A phenylalanine sits among glutamates on a helical face of 2,3-bisphosphoglycerate-dependent phosphoglycerate mutase, a glycolytic enzyme, here from Pseudomonadota. That face is the target site for a 65-residue minibinder. Every structure described here is predicted, and every verdict on binding is computed from those models rather than measured.

Target sequence: MTGPSQDEEPAKLGNVLVLVRHGESEWNRLNRFTGWKDVDLTEEGIFEAHRAGAMLEEEGCRFESAYTSTLKRARHTLHIILGEIEQEELPIVTDAALNERDYGELMGINKEDARKRWGDHQVNLWQRSYDIAPPGGESLKDTAARVLPFFEKRIAPELRAGKNVLVVAHGNSLRALIMQLDRLTPEEVMAVELGTGRPLIYRLNADGTVAEKRDIAA

Starting binder sequence: MSEEKKKISKEFQDELYEIAYKAHKRIIKESKEKGISDEEMKKYLKALYKAIRDIRRAFRRLLAQ

Predicted structure:
Amino acid sequence: MTGPSQDEEPAKLGNVLVLVRHGESEWNRLNRFTGWKDVDLTEEGIFEAHRAGAMLEEEGCRFESAYTSTLKRARHTLHIILGEIEQEELPIVTDAALNERDYGELMGINKEDARKRWGDHQVNLWQRSYDIAPPGGESLKDTAARVLPFFEKRIAPELRAGKNVLVVAHGNSLRALIMQLDRLTPEEVMAVELGTGRPLIYRLNADGTVAEKRDIAA
Amino acid sequence: MSEEKKKISKEFQDELYEIAYKAHKRIIKESKEKGISDEEMKKYLKALYKAIRDIRRAFRRLLAQ
């Protein structure tokens, strides 16, 4: 929107990055490893997306662009949020770089069934290790290797130009961003918990470092 | 907005979205019982959230006075 961008009402905006994990999906509800399987939101996930949009409006958040994955649950969440904040015309970039961690052979398997099949220790290694991938899939390190270059090439320049950017993506793909923004070690990032539909707001310095971080749903 | 008004606004939004959640679940329950298609059910949910958004914004205007 080119209108009143210098309007006093949105004076607190500028250099803001908002991260939102998509709302609850069908396979989150079933406790299944999801990855790239293109399941959609549950009714709870739809509610969560509407709630997230309402929270962002209350904070006065307005964006110049939005980024999301190719997966339905993330795109659906983003469209709901944009409807709630009345920015349906916002430029959206959809890119597979922001897709969830690929869970390979674990995809579709209920997490308790996986523990019965491979043992607790092996499943813990896959879920809780930064650099151990399930067969045919990605570790968090592998996910970060695609997310972080995309962020630096496509998103960070907009933030440095003073634009506000919304990113709706997934638990592990967002952990990759959070690891860099918060300067977390591999051990620290694996402990990060992201609730579905809960916005995380970063205000950035001109050099891209974090000036302030807020979890507005807390 | 003052800190007091921010608190009141957040409390109202929490209350409003508890109501929205109950209505959302009721619409889904009634739609399934009546055999309403997913597409048609989405129209009812869209109407719900439009109404909730209108109420949220009306309260914000009231609080800003």

The binder meets the target with two helices. On the first, Y17, Y21 and H24 gather around the target's phenylalanine, F47, while D14 forms a salt bridge with target R51. On the second, Y49 rests against target F47 and H50, and R53, R56 and R57 face an acidic patch made of target E57, E84 and E86. Each variant is built from the template, meaning the best design so far, beginning with this one.

The first variant combines D14K and Y17W on the first helix and is predicted to boost binding. The tryptophan lies against target F47, R51 and A54, as the tyrosine did, and its larger ring may cover that surface more fully. Binder K14 gives up the salt bridge to target R51 and finds no steady partner, while binder S9 and Q13 lose contacts too. The tryptophan is the likelier source of the gain, but the changes are not tested separately. Both enter the template.

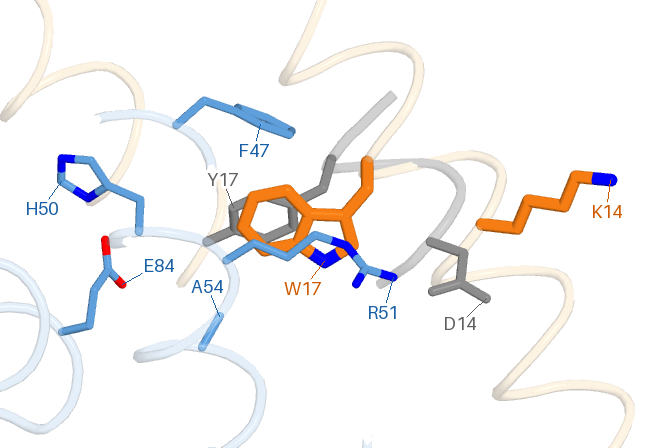
Y17W and D14K, with old side chains in gray, new ones in orange, and target F47, H50, R51, A54 and E84 in blue. Throughout, dashed lines are the polar contacts of just the one model drawn; the description keeps to bonds found in a majority of the models.

On the second helix, R56T is predicted to be tolerated. The arginine leans on target A54 and pairs with E57 and E84, whereas the short threonine only grazes target E58. Binder S9 and K10 meanwhile form hydrogen bonds with E58, which may offset the lost salt bridges. A tie does not replace the template, so R56 stays.

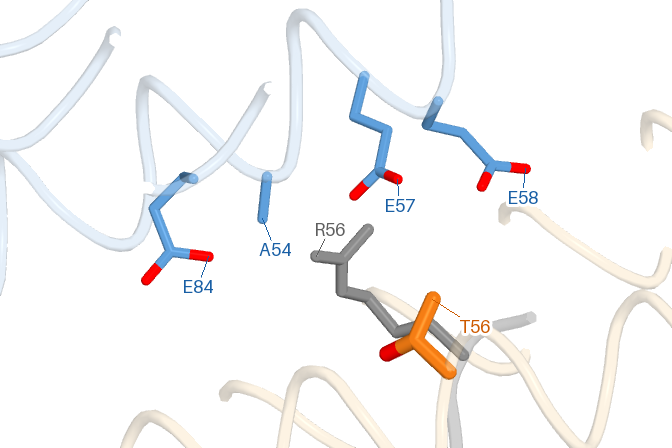
R56T beside target A54, E57, E58 and E84.

K5Q, near the start of the first helix, leaves predicted binding about where it was. Neither the lysine nor the glutamine has a lasting contact with the target, so removing this charge plausibly matters little, even opposite an acidic site. The template is unchanged.

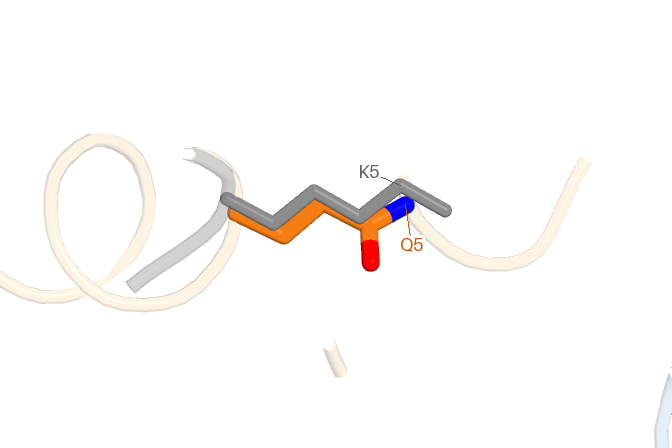
K5Q, with no target residue near enough to be drawn.

The next variant, Y49K on the second helix, is predicted to be neutral. Lysine lies against target H50 as the tyrosine does, a reminder that its long hydrocarbon stem can serve as a packing surface. Elsewhere, binder S9 and K10 engage target E58 and E59, while binder H24 and I28 lose contacts around target E43. These shifts may cancel, and the template keeps Y49.

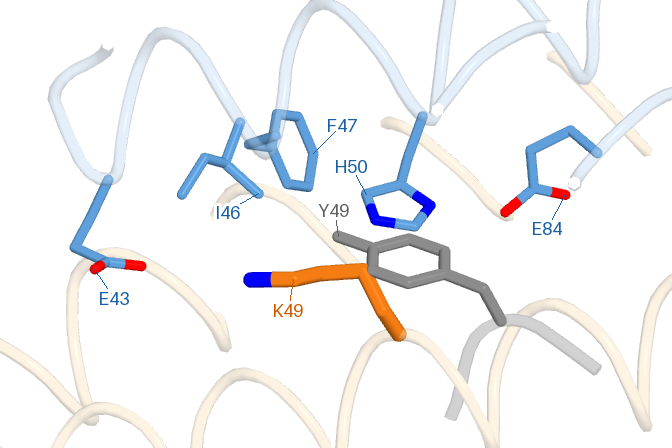
Y49K with target E43, I46, F47, H50 and E84.

With Y21R on the first helix, binding is predicted to hold steady. The tyrosine touches target F47 and hydrogen bonds to E44. Arginine does comparable work, staying against F47 and forming a salt bridge with E44, but it also brings positive charge close to target R51. That repulsion may use up whatever the salt bridge adds. Y21 remains.

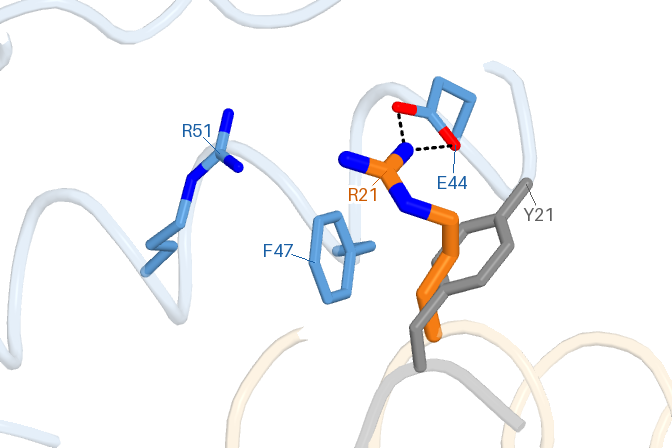
Y21R near target E44, F47 and R51.

W17R is predicted to destabilize the complex severely. The arginine leaves the surface formed by target F47, R51 and A54, reaching instead to target M55 and pairing with E58. Binder Y21 also loses its hold on target E44. Because this change stands alone, it is good evidence that position 17 matters: a new salt bridge seems a poor substitute for a broad ring over the middle of the site. The template retains W17.

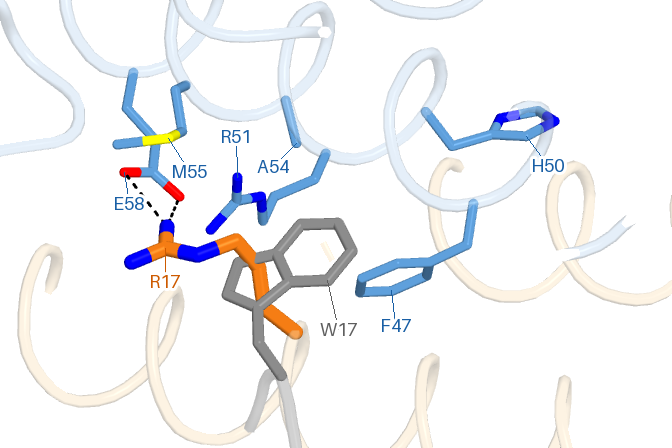
W17R with target F47, H50, R51, A54, M55 and E58.

Q13K, A20F and H24I, all on the first helix, are together predicted to be very damaging. K13 only brushes target E58, as the glutamine does. F20 loses even the alanine's light touch on target F47. I24 stays against F47 but gives up the histidine's contact with target I46 and its hydrogen bond to the backbone of E43. Phenylalanine may be too bulky for position 20, though the loss cannot be assigned to any one change. None is kept.

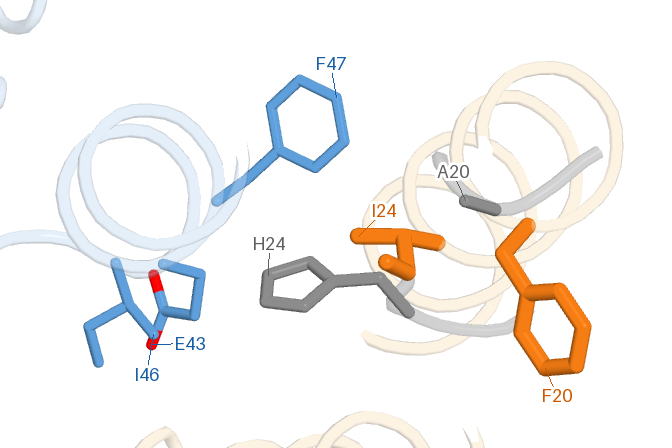
H24I and A20F beside target E43, I46 and F47.

A variant carrying Y21F, L45F and R57L is predicted to diminish binding sharply. F21 still lies against target E44 and F47, but without a hydroxyl it cannot hydrogen bond to the glutamate. On the second helix, L57 forfeits the arginine's salt bridges to target E57 and E86, and position 45 has no steady contact before or after. Stripping polar partners from the target's carboxylates is a plausible cause, and the variant is dropped.

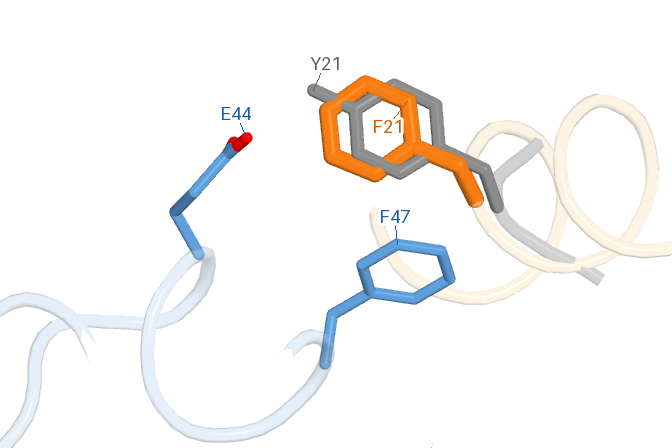
Y21F next to target E44 and F47.

Pairing Q13Y with R57N is predicted to destabilize the complex greatly. The tyrosine makes fuller contact with target E58 than the glutamine does. The asparagine hydrogen bonds to target E86, but being short and neutral it cannot reproduce the salt bridges to target E57 and E86. Both variants that remove binder R57 fare much worse, which suggests that the arginine is valuable, although each carries other changes. The template stands.

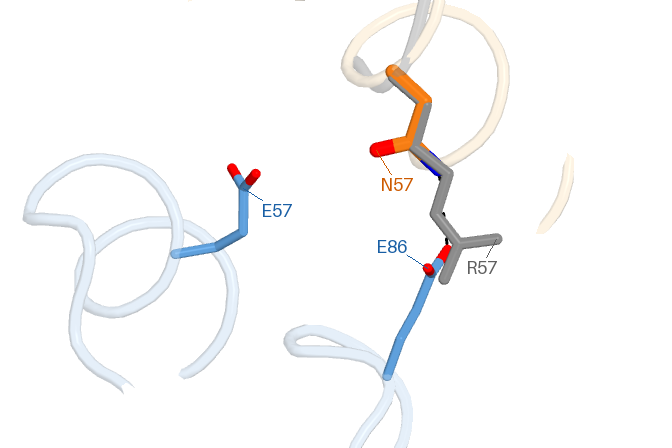
R57N with target E57 and E86, the old binder laid onto the new pose.

Q13K, H24R and R60Y are predicted, as a set, to diminish binding. K13 forms a salt bridge with target E58, but Y60, toward the binder's far end, loses the arginine's bridges to target E57 and E58. R24 trades the histidine's hydrogen bond to target E43 for a salt bridge with E44, and binder Y21 loses contact with that same glutamate. The new charge pairs may simply displace existing interactions. These changes are set aside.

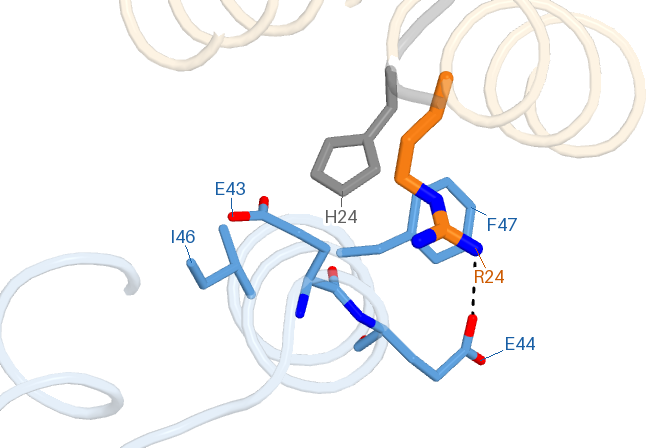
H24R among target E43, E44, I46 and F47.

The combination of Y21Q, Y49N and R56K is predicted to be damaging. Q21 still touches target F47 but no longer reaches E44, while N49 and K56 keep the partners of the residues they replace. The binder shifts on the target, and its H24 and I28 lose contacts around target E43. Exchanging both rings for smaller amides may loosen the fit, though the individual effects are unresolved. Nothing carries forward.

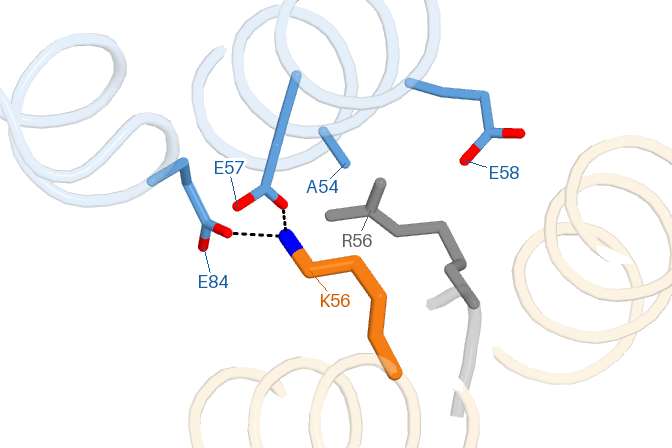
R56K alongside target A54, E57, E58 and E84.

A20S, on the first helix, is predicted to destabilize the complex. Alanine and serine both just skim target F47, so the contacts do not explain the result. One possibility is that a hydroxyl beside the aromatic ring sheds water without finding a hydrogen bond in return. The template keeps A20.

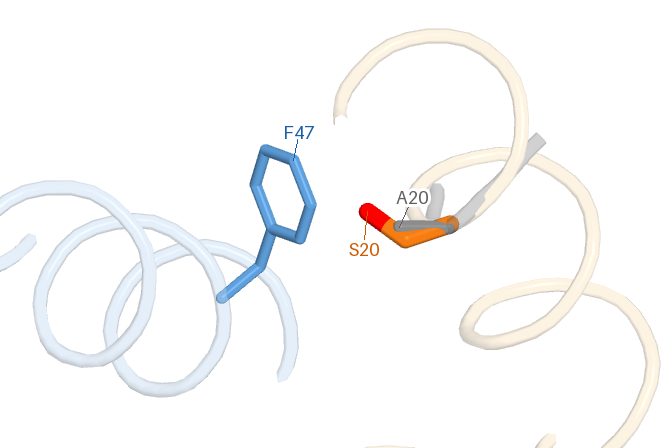
A20S beside target F47.

H24L is predicted to be advantageous. Leucine stays against target F47 while giving up the histidine's contact with I46 and its hydrogen bond to the E43 backbone. The binder settles into a new position, in which its S9 hydrogen bonds to target E58, its K10 pairs with target E59, and its W17 extends onto target H50.

A nonpolar side chain may suit F47 better, or releasing the hydrogen bond may let the whole helix sit more favorably. The earlier H24I variant loses the same bond and fares far worse, so its companion changes or isoleucine's branching near the backbone now look the likelier causes. L24 joins the template.

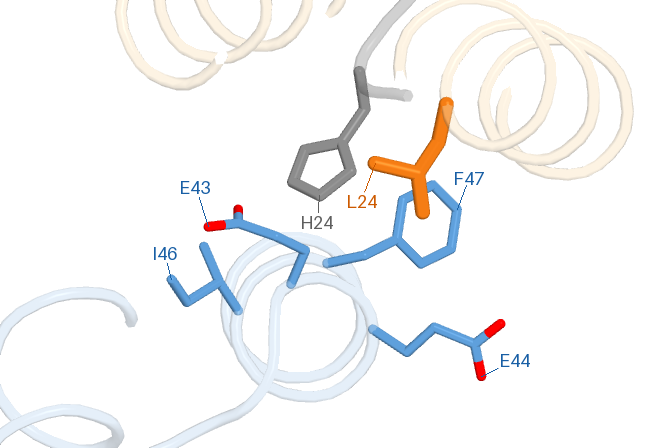
H24L with target E43, E44, I46 and F47.

Together, S9N and Q13W on the first helix are predicted to diminish binding. N9 preserves the hydrogen bond to target E58, and W13 spreads beyond E58 onto target R51 and M55. However, binder K10 loses its salt bridge to target E59, and binder M41 and L45 come away from target E43. A large ring can apparently gain contact locally while disturbing the fit elsewhere. Neither change is adopted.

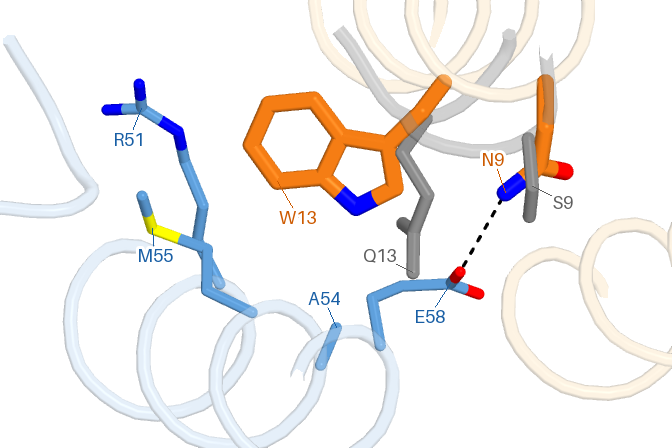
Q13W and S9N near target R51, A54, M55 and E58.

A variant with Q13S on the first helix and K46Q and D54E on the second is predicted to stabilize the complex. The smaller S13 maintains contact with target E58. Binder Q46 lightly touches target H50, where the lysine had no steady partner, and binder position 54 stays out of contact. The clearer differences are indirect: binder K42 gains a salt bridge to target E43, and binder R56 switches from target E84 to E58. No single change can take the credit, and all three pass into the template.

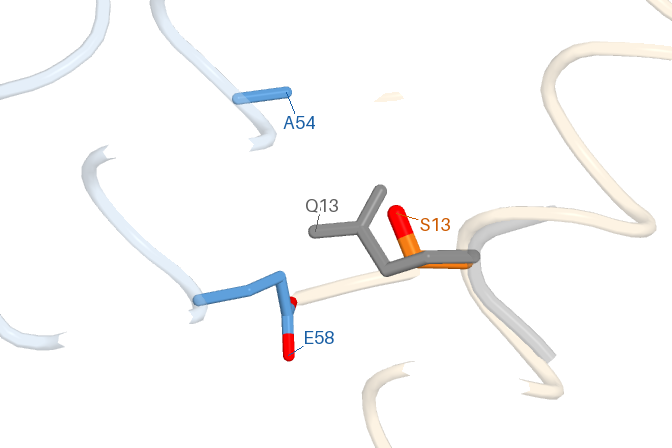
Q13S beside target A54 and E58.

K10H with Q46A is predicted to be damaging. Histidine loses the lysine's salt bridge to target E59, although it also removes a like charge from near target R214. Alanine gives up the faint contact with target H50, and binder R56 and R60 both lose their bridges to target E58. Weaker charge pairing along this acidic edge is a reasonable explanation. The template keeps K10 and Q46.

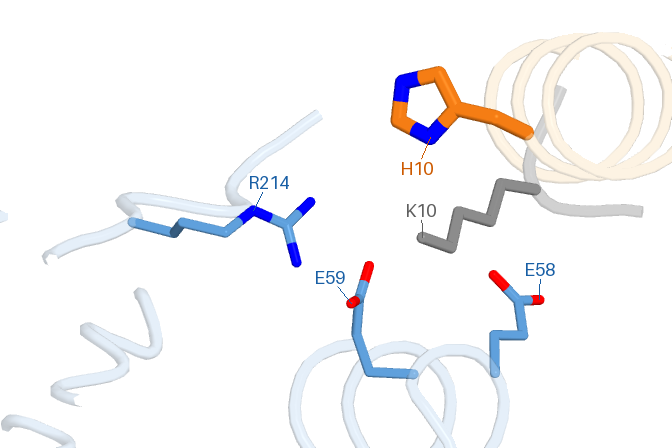
K10H with target E58, E59 and R214.

S13A is predicted to be tolerated. Alanine sits against target E58 just as serine does, and no other contact changes, which suggests that the hydroxyl contributes little here. The template retains S13.

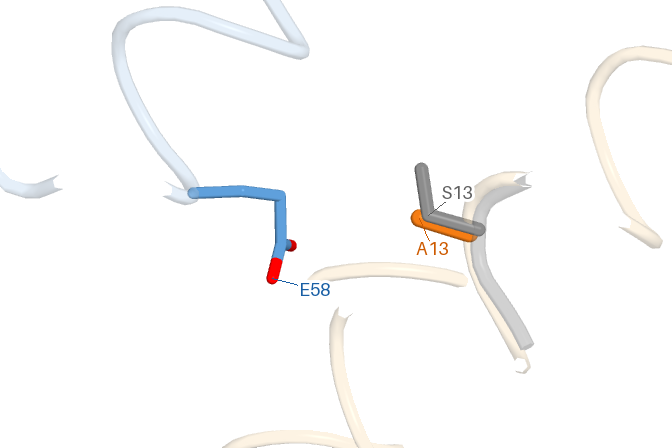
S13A next to target E58.

The best design overall carries Q13S, D14K, Y17W, H24L, K46Q and D54E. It is predicted to bind far better than the starting design, and its interface is modelled with confidence.

Final binder sequence: MSEEKKKISKEFSKELWEIAYKALKRIIKESKEKGISDEEMKKYLQALYKAIREIRRAFRRLLAQ

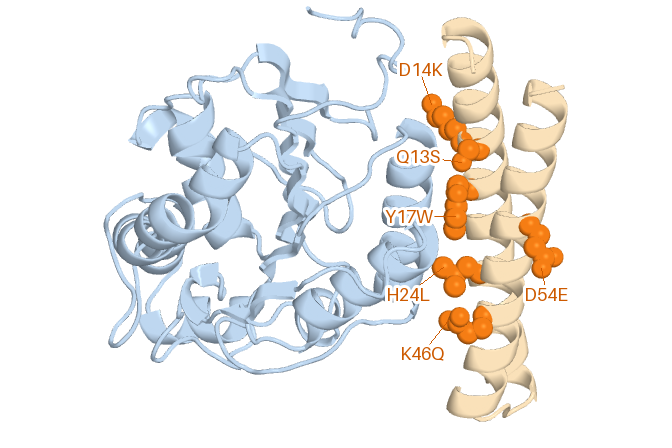
The whole final complex, with the target in pale blue, the binder in pale orange, and side chains that differ from the start as orange spheres.

For this target, the predictions favor a binder that covers F47 with aromatic and nonpolar side chains. Binder position 17 is best served by a broad ring, with tryptophan spanning target F47, H50, R51 and A54. Alanine is preferred at position 20 and leucine at 24. Position 21 appears to need a side chain that both touches F47 and offers a polar partner to target E44, as tyrosine and arginine do. Position 49 accepts either tyrosine or lysine against target H50.

Around that center, the predictions favor long, positive side chains facing the glutamates: binder R57 toward target E57 and E86, R60 toward E58, and K10 toward E59. The evidence for these comes from combined changes, and not every salt bridge is needed, since threonine can stand in for binder R56. Position 13 does well with a small serine or alanine.

The clearest things to avoid are arginine at binder position 17 and serine at 20, each predicted to diminish binding on its own. With less certainty, the predictions also discourage bulky rings at 13 or 20, removing R57, and leaving position 21 without a polar link to target E44.